# Side-chain choices in a minibinder against a DUF5753 protein

The target is a DUF5753 domain-containing protein from Nocardiopsis aegyptia.

Target sequence: MEFASQTVPGLLQTEDYARDLLRSYYPPMTDEEVERQVQGRLRRQEILRSDTPPLLWFVLDEAVLRRPVGDDSVFRAQLERLVVAGRDRRIKIQVMPFERRAHAGLSGMMVILQLPEERAVYAEAPGTAHITTIEQEVAERMLSFNAICEKALSVEESLQMIASMLGEP

Starting binder sequence: SDEELVEELIDLYERLIEFRDEVREAGKEKAASKIQDTLEEFYEILVKFEKVVKAGKKPSKKLLKRVFKIRTYVIAVILFGGN

The predicted pose of the binder on its target:
Amino acid sequence: MEFASQTVPGLLQTEDYARDLLRSYYPPMTDEEVERQVQGRLRRQEILRSDTPPLLWFVLDEAVLRRPVGDDSVFRAQLERLVVAGRDRRIKIQVMPFERRAHAGLSGMMVILQLPEERAVYAEAPGTAHITTIEQEVAERMLSFNAICEKALSVEESLQMIASMLGEP
Amino acid sequence: SDEELVEELIDLYERLIEFRDEVREAGKEKAASKIQDTLEEFYEILVKFEKVVKAGKKPSKKLLKRVFKIRTYVIAVILFGGN
């Protein structure tokens, strides 16, 4: 059974966040299996450092920022990572706050991945996720994505929200 | 160049195999099977493209479009398919 993600996207995860998240899965993995999965996830992030790195645009549900993983230091480091990533000119992060979610049509995380020649859309929904590069599907999803982005917090407001959470006791 | 793109595609193919194995190890057999289907499509395109490039021929626009689409899809699968 697949649910809309309420965790930080894997490509934006710190090592410790990824480790603690993977340790929470059922059925439990051995320590060796967890470490292989962690290293695999970190290795996949290396694609971002290619000769033609993609432009990435995320819309995340506020729940992602409110569901702790690991202890306080692990989760805070993960939020700091998001602030740093969101300041990279190739990465846009917007947050859909709880009060706007029901009216916006966002049912889970959405990500636009843009390369010079082609574009992919990743969209989560309850129990499923979809990736498409089909031109008609991409165009249709971009209309929905743009409407969702208009209702989400701006990029600046989103980073400010994340930073304010780092100031909370 | 076309030769550099072949090398990139081979690297991505190997990374996708690695990802499928990790997904399978995590017990997500249905997800691993979908990745396997993608691997089979990717392989067909890669073999076609490599053959053209090794023959010193210019790939058709149709073939290049298939190559760029599958490359972009595979990158998205590797980056987001484990969320």

All structures and binding outcomes here are computed predictions, and none has been measured experimentally.

## 1. Tyr73→Trp/Ile78→Val

The Tyr73→Trp/Ile78→Val mutant is predicted to be a worse binder than the parent sequence, here the starting design. Both positions lie on the binder's third helix and keep their partners: Trp73 rests on target Ile131 and Thr133, and Val78 on target Arg44 and Ile47. Binder Thr72, however, loses contact with target Thr133. The larger ring may displace its neighbor, or the shorter valine may fill its space less well. Neither edit is kept.

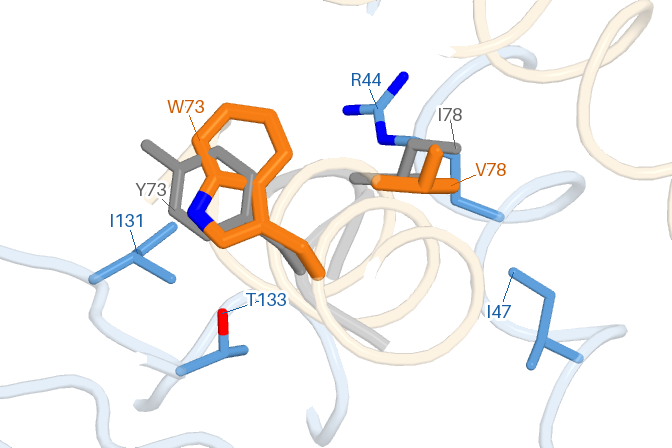
Tyr73→Trp/Ile78→Val beside target Arg44, Ile47, Ile131 and Thr133, with old side chains in gray, new ones in orange and target residues in blue. Dashes in these pictures mark polar contacts in a single prediction; only those that persist from model to model count as bonds in the text.

## 2. Glu22→Arg/Glu25→Asp

For Glu22→Arg/Glu25→Asp, the predicted change in binding is a large decrease. In the parent sequence, these first-helix glutamates form salt bridges, Glu22 with target Arg44 and Glu25 with target Arg36. The mutant cannot be placed reliably on the target, so its contacts are unknown. An arginine facing Arg44 would plausibly turn attraction into repulsion, and the shorter aspartate may also struggle to reach Arg36. Both glutamates stay.

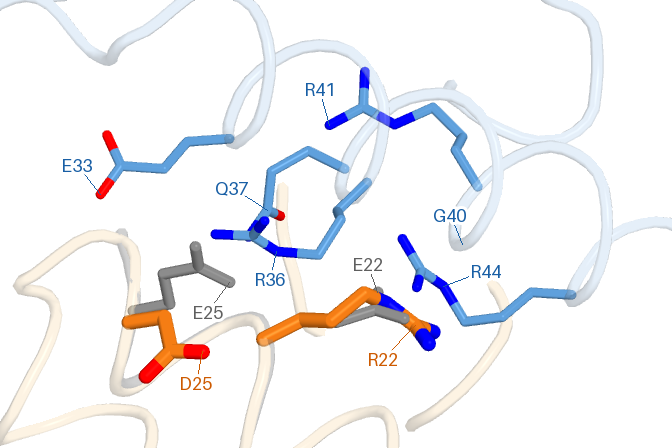
Glu22→Arg/Glu25→Asp laid onto the parent's pose, near target Glu33, Arg36, Gln37 and Arg44.

## 3. Ala31→Leu/Thr72→Val

For this binder, Ala31→Leu/Thr72→Val is predicted to help binding. Position 31, on the second helix, has no consistent target contact with either side chain. On the third helix, Val72 keeps threonine's packing against target Leu115, Glu118, Arg119 and Ala120, though not Thr133. Binder Glu25 also gains packing against target Arg36.

Valine resembles threonine in shape but replaces the hydroxyl with a methyl, which may suit the nonpolar Leu115 and Ala120. Leu31 could instead act within the binder's own fold, so the credit cannot be assigned. Both edits enter the parent sequence.

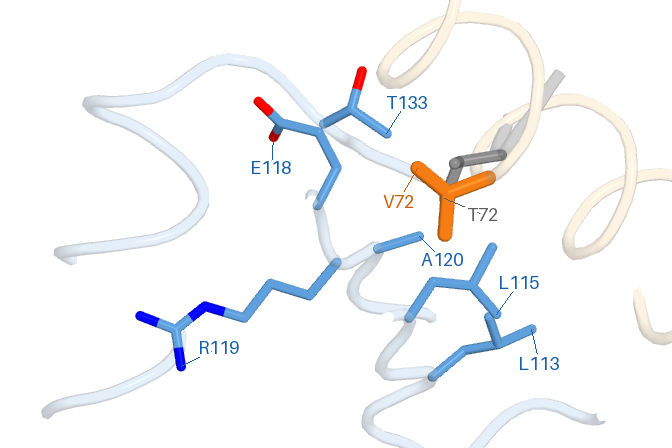
Thr72→Val among target Leu113, Leu115, Glu118, Arg119, Ala120 and Thr133.

## 4. Phe19→Leu/Val72→Tyr

Predicted binding strength for Phe19→Leu/Val72→Tyr is far lower than for the parent sequence. Before the edits, first-helix Phe19 lies against target Arg44, and Val72 sits on the target's strands around Leu115 and Ala120. No dependable bound arrangement emerges afterward. Tyrosine is probably too large for valine's space, although losing the ring at position 19 may contribute. The mutant is discarded.

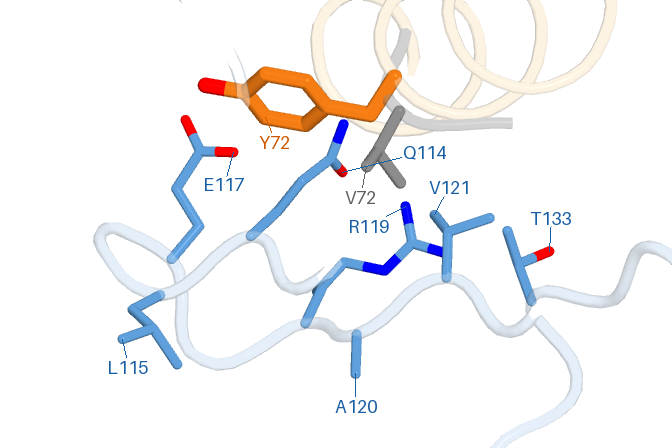
Val72→Tyr with target Leu115, Arg119, Ala120 and Thr133 nearby.

## 5. Arg71→Gln/Ile78→Leu

Arg71→Gln/Ile78→Leu is likely a wash for predicted binding. Gln71, on the third helix, still touches target Leu115 but lacks the charge for arginine's salt bridge to target Glu117. Leu78 reproduces isoleucine's contacts with target Arg44 and Ile47, while binder Arg15 loses contact with Ile47. Either the lost interactions matter little or leucine offsets them. The parent sequence stands.

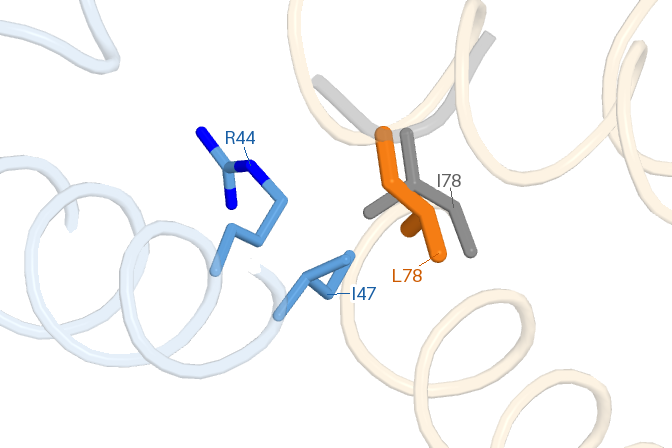
Ile78→Leu next to target Arg44 and Ile47.

## 6. Leu79→Phe/Gly82→Asp

In the model, the Leu79→Phe/Gly82→Asp mutant looks like a better binder than the parent sequence. Leu79, on the third helix, touches target Leu11 and Ile47. Phenylalanine keeps these and spreads across the hydrophobic patch to Leu48, Pro54, Leu56 and Leu113.

In the binder's terminal loop, Gly82 only grazes target Arg41, whereas Asp82 forms salt bridges with Arg41 and Arg44. Broader nonpolar packing and complementary charge are both plausible sources of the gain, and both edits are carried forward.

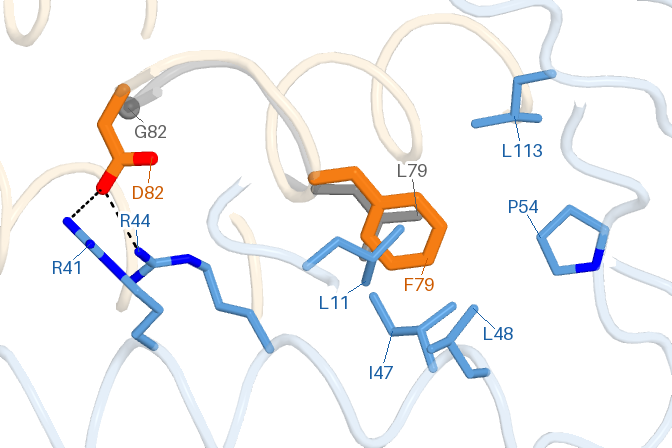
Leu79→Phe/Gly82→Asp with target Leu11, Arg41, Arg44, Ile47, Leu48, Pro54 and Leu113.

## 7. Glu22→Val/Lys65→Thr

With Glu22→Val/Lys65→Thr, computed binding decreases. Val22 retains a backbone hydrogen bond with target Gln37 but gives up glutamate's salt bridges to target Arg43 and Arg44 and its contact with Gly40. On the third helix, Lys65 pairs with target Glu118 and Glu135, while threonine merely brushes Glu118. Each edit removes a charge that complements the target, so either could account for the loss. Neither is retained.

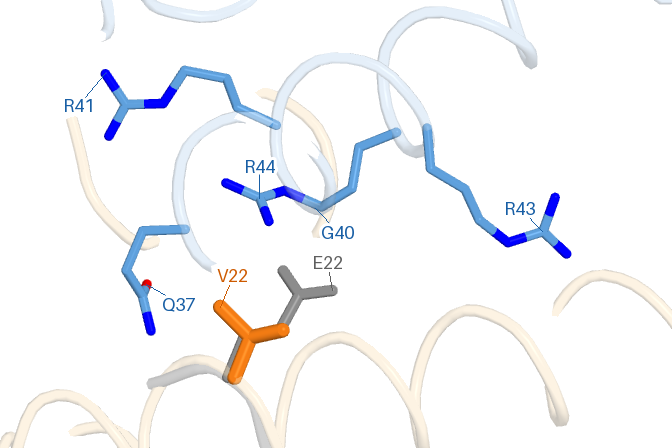
Glu22→Val facing target Gln37, Gly40, Arg41, Arg43 and Arg44.

## 8. Val72→Ile/Phe79→Leu

For this binder, Val72→Ile/Phe79→Leu is expected to leave binding about the same. Ile72 adds contacts with target Leu113, Gln114 and Ala120, while Leu79 falls back to target Leu11 and Ile47 alone. Extra packing at 72 may compensate for less at 79, or the phenylalanine may matter less than its broad footprint suggests. The parent sequence keeps Val72 and Phe79.

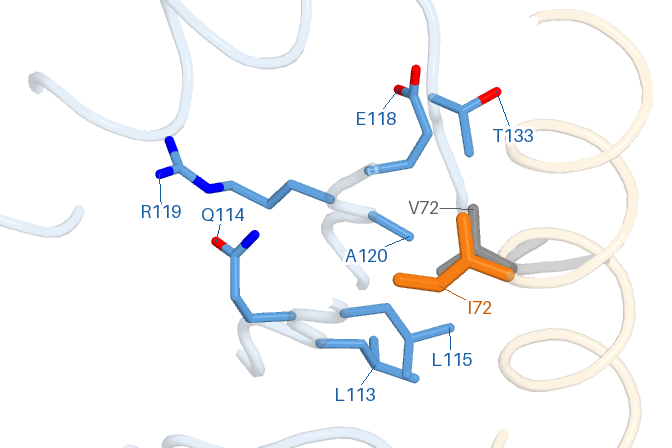
Val72→Ile against target Leu113, Gln114, Leu115, Glu118, Arg119 and Ala120.

## 9. Ala76→Ser/Ile78→Val

Modeled binding strength for Ala76→Ser/Ile78→Val is far below that of the parent sequence. Ser76, on the third helix, touches target Ile131 just as alanine does. Val78 holds on to target Arg44 but no longer reaches Ile47.

These modest contact changes do not fully explain so large a drop. Burying a hydroxyl against Ile131 may be costly, and valine at 78, also present in mutant 1, may be too short. Both edits are dropped.

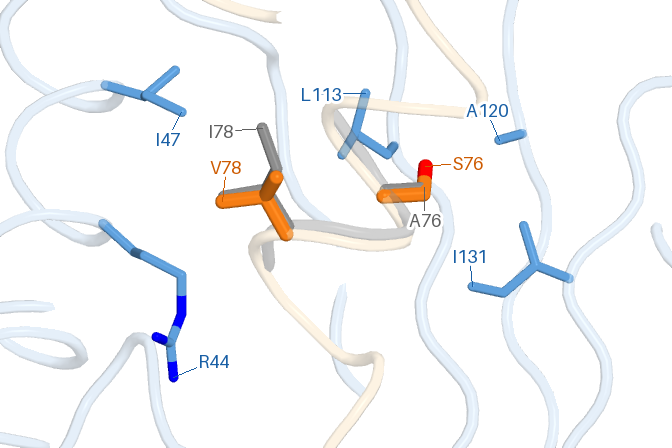
Ala76→Ser/Ile78→Val near target Arg44, Ile47, Leu113, Ala120 and Ile131.

## 10. Glu22→Lys/Tyr73→Ala

Glu22→Lys/Tyr73→Ala is predicted to be a major setback. In the parent sequence, Glu22 pairs with target Arg43 and Arg44, and Tyr73 covers target Ile131 and Thr133. The mutant's position on the target is too uncertain to interpret. As in mutant 2, a positive charge at 22 probably repels the target's arginines, though here the missing tyrosine ring may add to the damage. The parent sequence is unchanged.

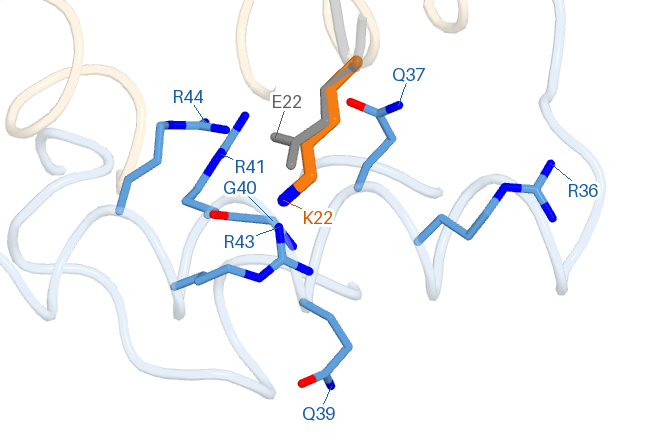
Glu22→Lys superimposed on the parent's pose, near target Arg36, Gln37, Arg41, Arg43 and Arg44.

## 11. Glu18→Asp/Phe68→Lys

The modeled Glu18→Asp/Phe68→Lys mutant looks like a weaker binder than the parent sequence. On the first helix, Asp18 loses glutamate's salt bridge to target Arg43, presumably for lack of reach. On the third, Lys68 keeps phenylalanine's contact with target Glu117 and adds a salt bridge to it. Binder Arg71 meanwhile loses its own bridge to Glu117, so the new pairing may simply replace an existing one. Neither edit goes forward.

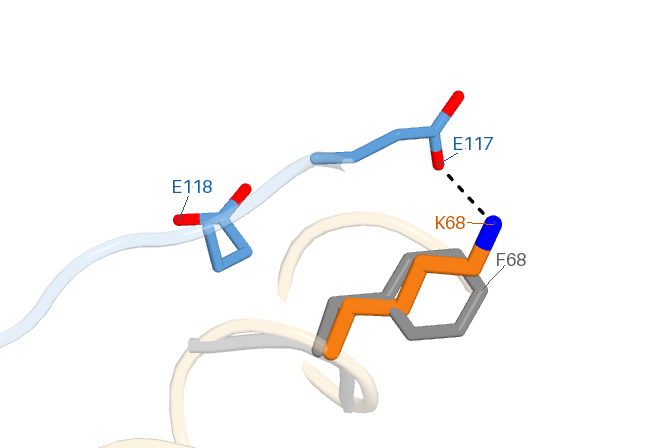
Phe68→Lys beside target Glu117 and Glu118.

## 12. Ile75→Tyr/Ile78→Leu

For Ile75→Tyr/Ile78→Leu, the predicted change in binding is an increase. Ile75, on the third helix, touches target Leu113, whereas tyrosine spans target Ile47, Pro54 and Leu115. Binder Val72, Ala76 and Phe80 take up contact with Leu113, and Leu78 preserves the interactions with target Arg44 and Ile47. Some contacts disappear, including that of binder Phe79 with target Leu48.

Since Leu78 also appears in the neutral mutant 5, a better fit of the aromatic ring is an attractive explanation, but neither edit is tested alone. Both join the parent sequence.

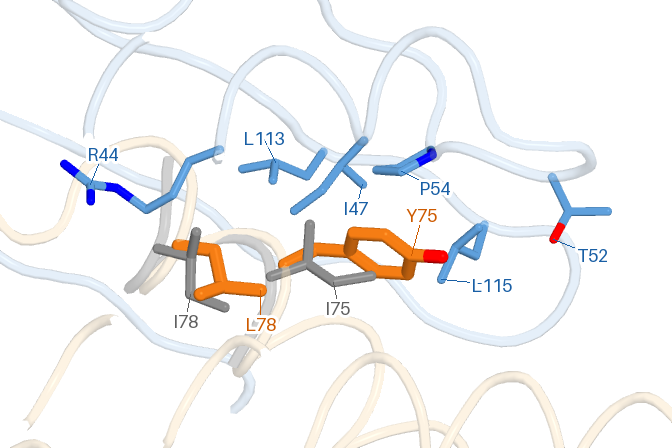
Ile75→Tyr/Ile78→Leu with target Arg44, Ile47, Thr52, Pro54, Leu113 and Leu115.

## 13. Phe68→Lys/Tyr75→Pro

For this binder, Phe68→Lys/Tyr75→Pro is predicted to hinder binding. Lys68 again gains a salt bridge to target Glu117 as binder Arg71 loses its own. Pro75 gives up tyrosine's packing and only skims target Leu113, and binder Phe79 loses target Pro54 and Leu56. Proline lacks the backbone NH used in helical hydrogen bonding, so it may also distort the helix. The edits are set aside.

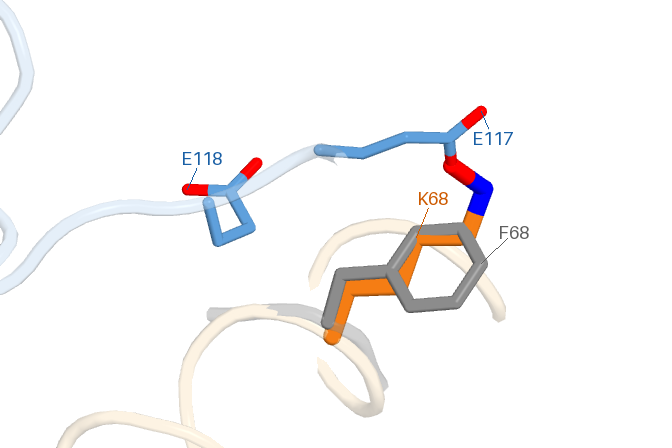
Phe68→Lys shown with target Glu117 and Glu118.

## 14. Glu25→Gln/Ala76→Leu

Computed binding strength for Glu25→Gln/Ala76→Leu is much lower than for the parent sequence. Gln25 trades the salt bridge with target Arg36 for a hydrogen bond and packing. Leu76 adds target Ala120 to alanine's partners, Leu113 and Ile131. Along the same helix, however, binder Lys65 loses its salt bridge to target Glu118, Phe68 its packing there, and Val72 its contact with target Leu113.

Leucine may wedge the helix away from the target, and the lost charge at 25 may also cost something. Glu25 and Ala76 remain.

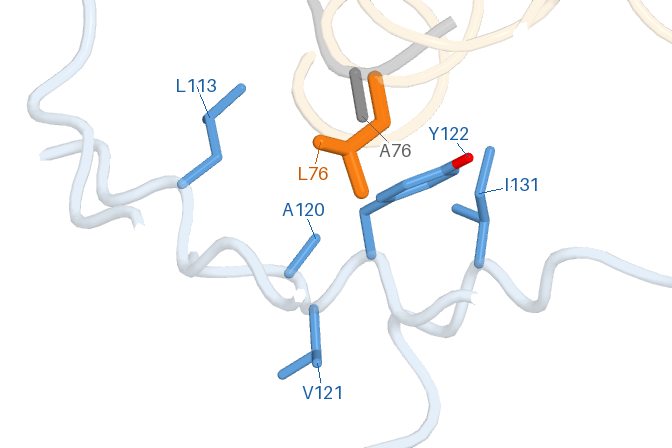
Ala76→Leu among target Leu113, Ala120, Val121, Tyr122 and Ile131.

## 15. Glu22→Asp/Tyr73→Gln

Glu22→Asp/Tyr73→Gln is predicted to be a wash. Asp22 keeps the salt bridge to target Arg44 and gains one to Arg43, plus a backbone hydrogen bond with Gln37. Gln73 touches target Thr133 but loses Ile131. Charge seems to matter more than length at 22, although gains there could mask a loss at 73. The mutant is not adopted.

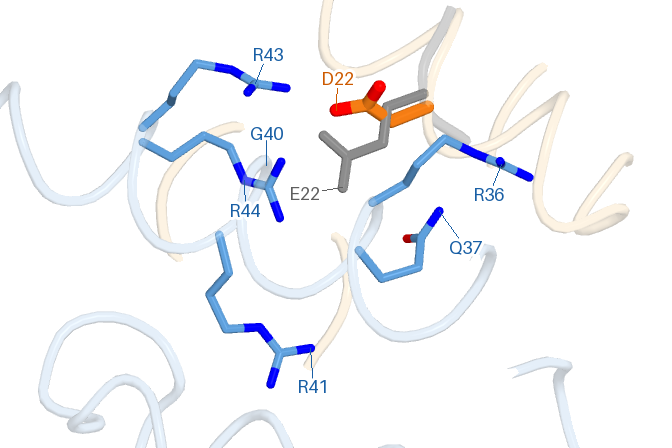
Glu22→Asp opposite target Gln37, Arg41, Arg43 and Arg44.

## 16. Phe19→Leu/Leu78→Asn

The Phe19→Leu/Leu78→Asn mutant is expected to be a poorer binder than the parent sequence. Leu19 still lies against target Arg44. Asn78 keeps the backbone hydrogen bond with Arg44 but no longer packs against it, and its polar amide is probably a poor match for target Ile47. Binder Glu25 also comes close to the like-charged target Glu33.

Because Leu19 is compatible with a bound arrangement here, Tyr72 becomes the likelier cause of mutant 4's larger loss. Neither new edit is kept.

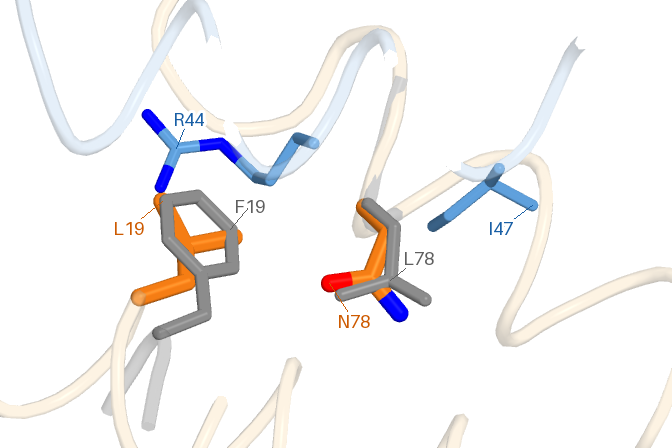
Phe19→Leu/Leu78→Asn around target Arg44 and Ile47.

## What the target wants from a binder

The best design is mutant 12, which carries Ala31→Leu/Thr72→Val/Ile75→Tyr/Ile78→Leu/Leu79→Phe/Gly82→Asp. It is predicted to bind far better than the starting design, and its interface is modeled with confidence.

Final binder sequence: SDEELVEELIDLYERLIEFRDEVREAGKEKLASKIQDTLEEFYEILVKFEKVVKAGKKPSKKLLKRVFKIRVYVYAVLFFGDN

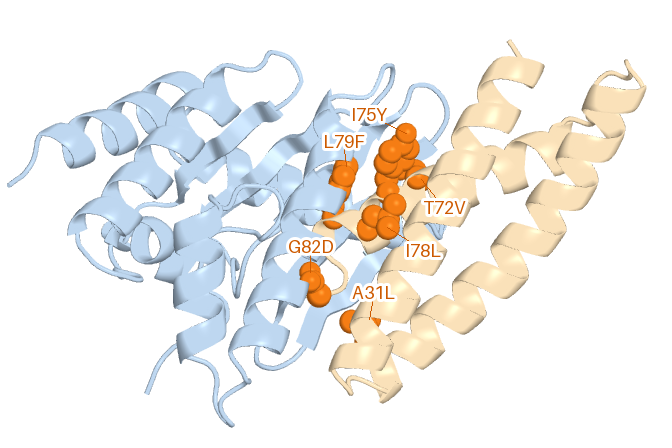
The whole final complex, with the target in pale blue, the binder in pale orange and side chains that differ from the start as orange spheres.

The predictions favor a hydrophobic face on the binder's third helix, sized position by position. They favor valine or perhaps isoleucine at 72, alanine at 76, and leucine or isoleucine at 78. Aromatic rings fit at 75 and 79, over target Ile47 and Pro54, although leucine at 79 is tolerated alongside Ile72. Binder Phe80, never edited, extends this face to target Phe58, Val111 and Tyr122.

Around that core, the predictions favor complementary charge. Binder Glu18, Glu25, Asp82 and either acidic residue at 22 meet target Arg36, Arg41, Arg43 and Arg44. Binder Lys65, Lys69 and Arg71 face target Glu117, Glu118 and Glu135, though Arg71 appears replaceable.

The predictions weigh most heavily against designs with a positive charge at 22, a large ring at 72, or a polar or bulkier residue at 76. They also disfavor designs with valine or asparagine at 78, proline at 75, a shorter acid at 18 or lysine at 68. Every mutant pairs its edits, so each of these single-position preferences remains an inference.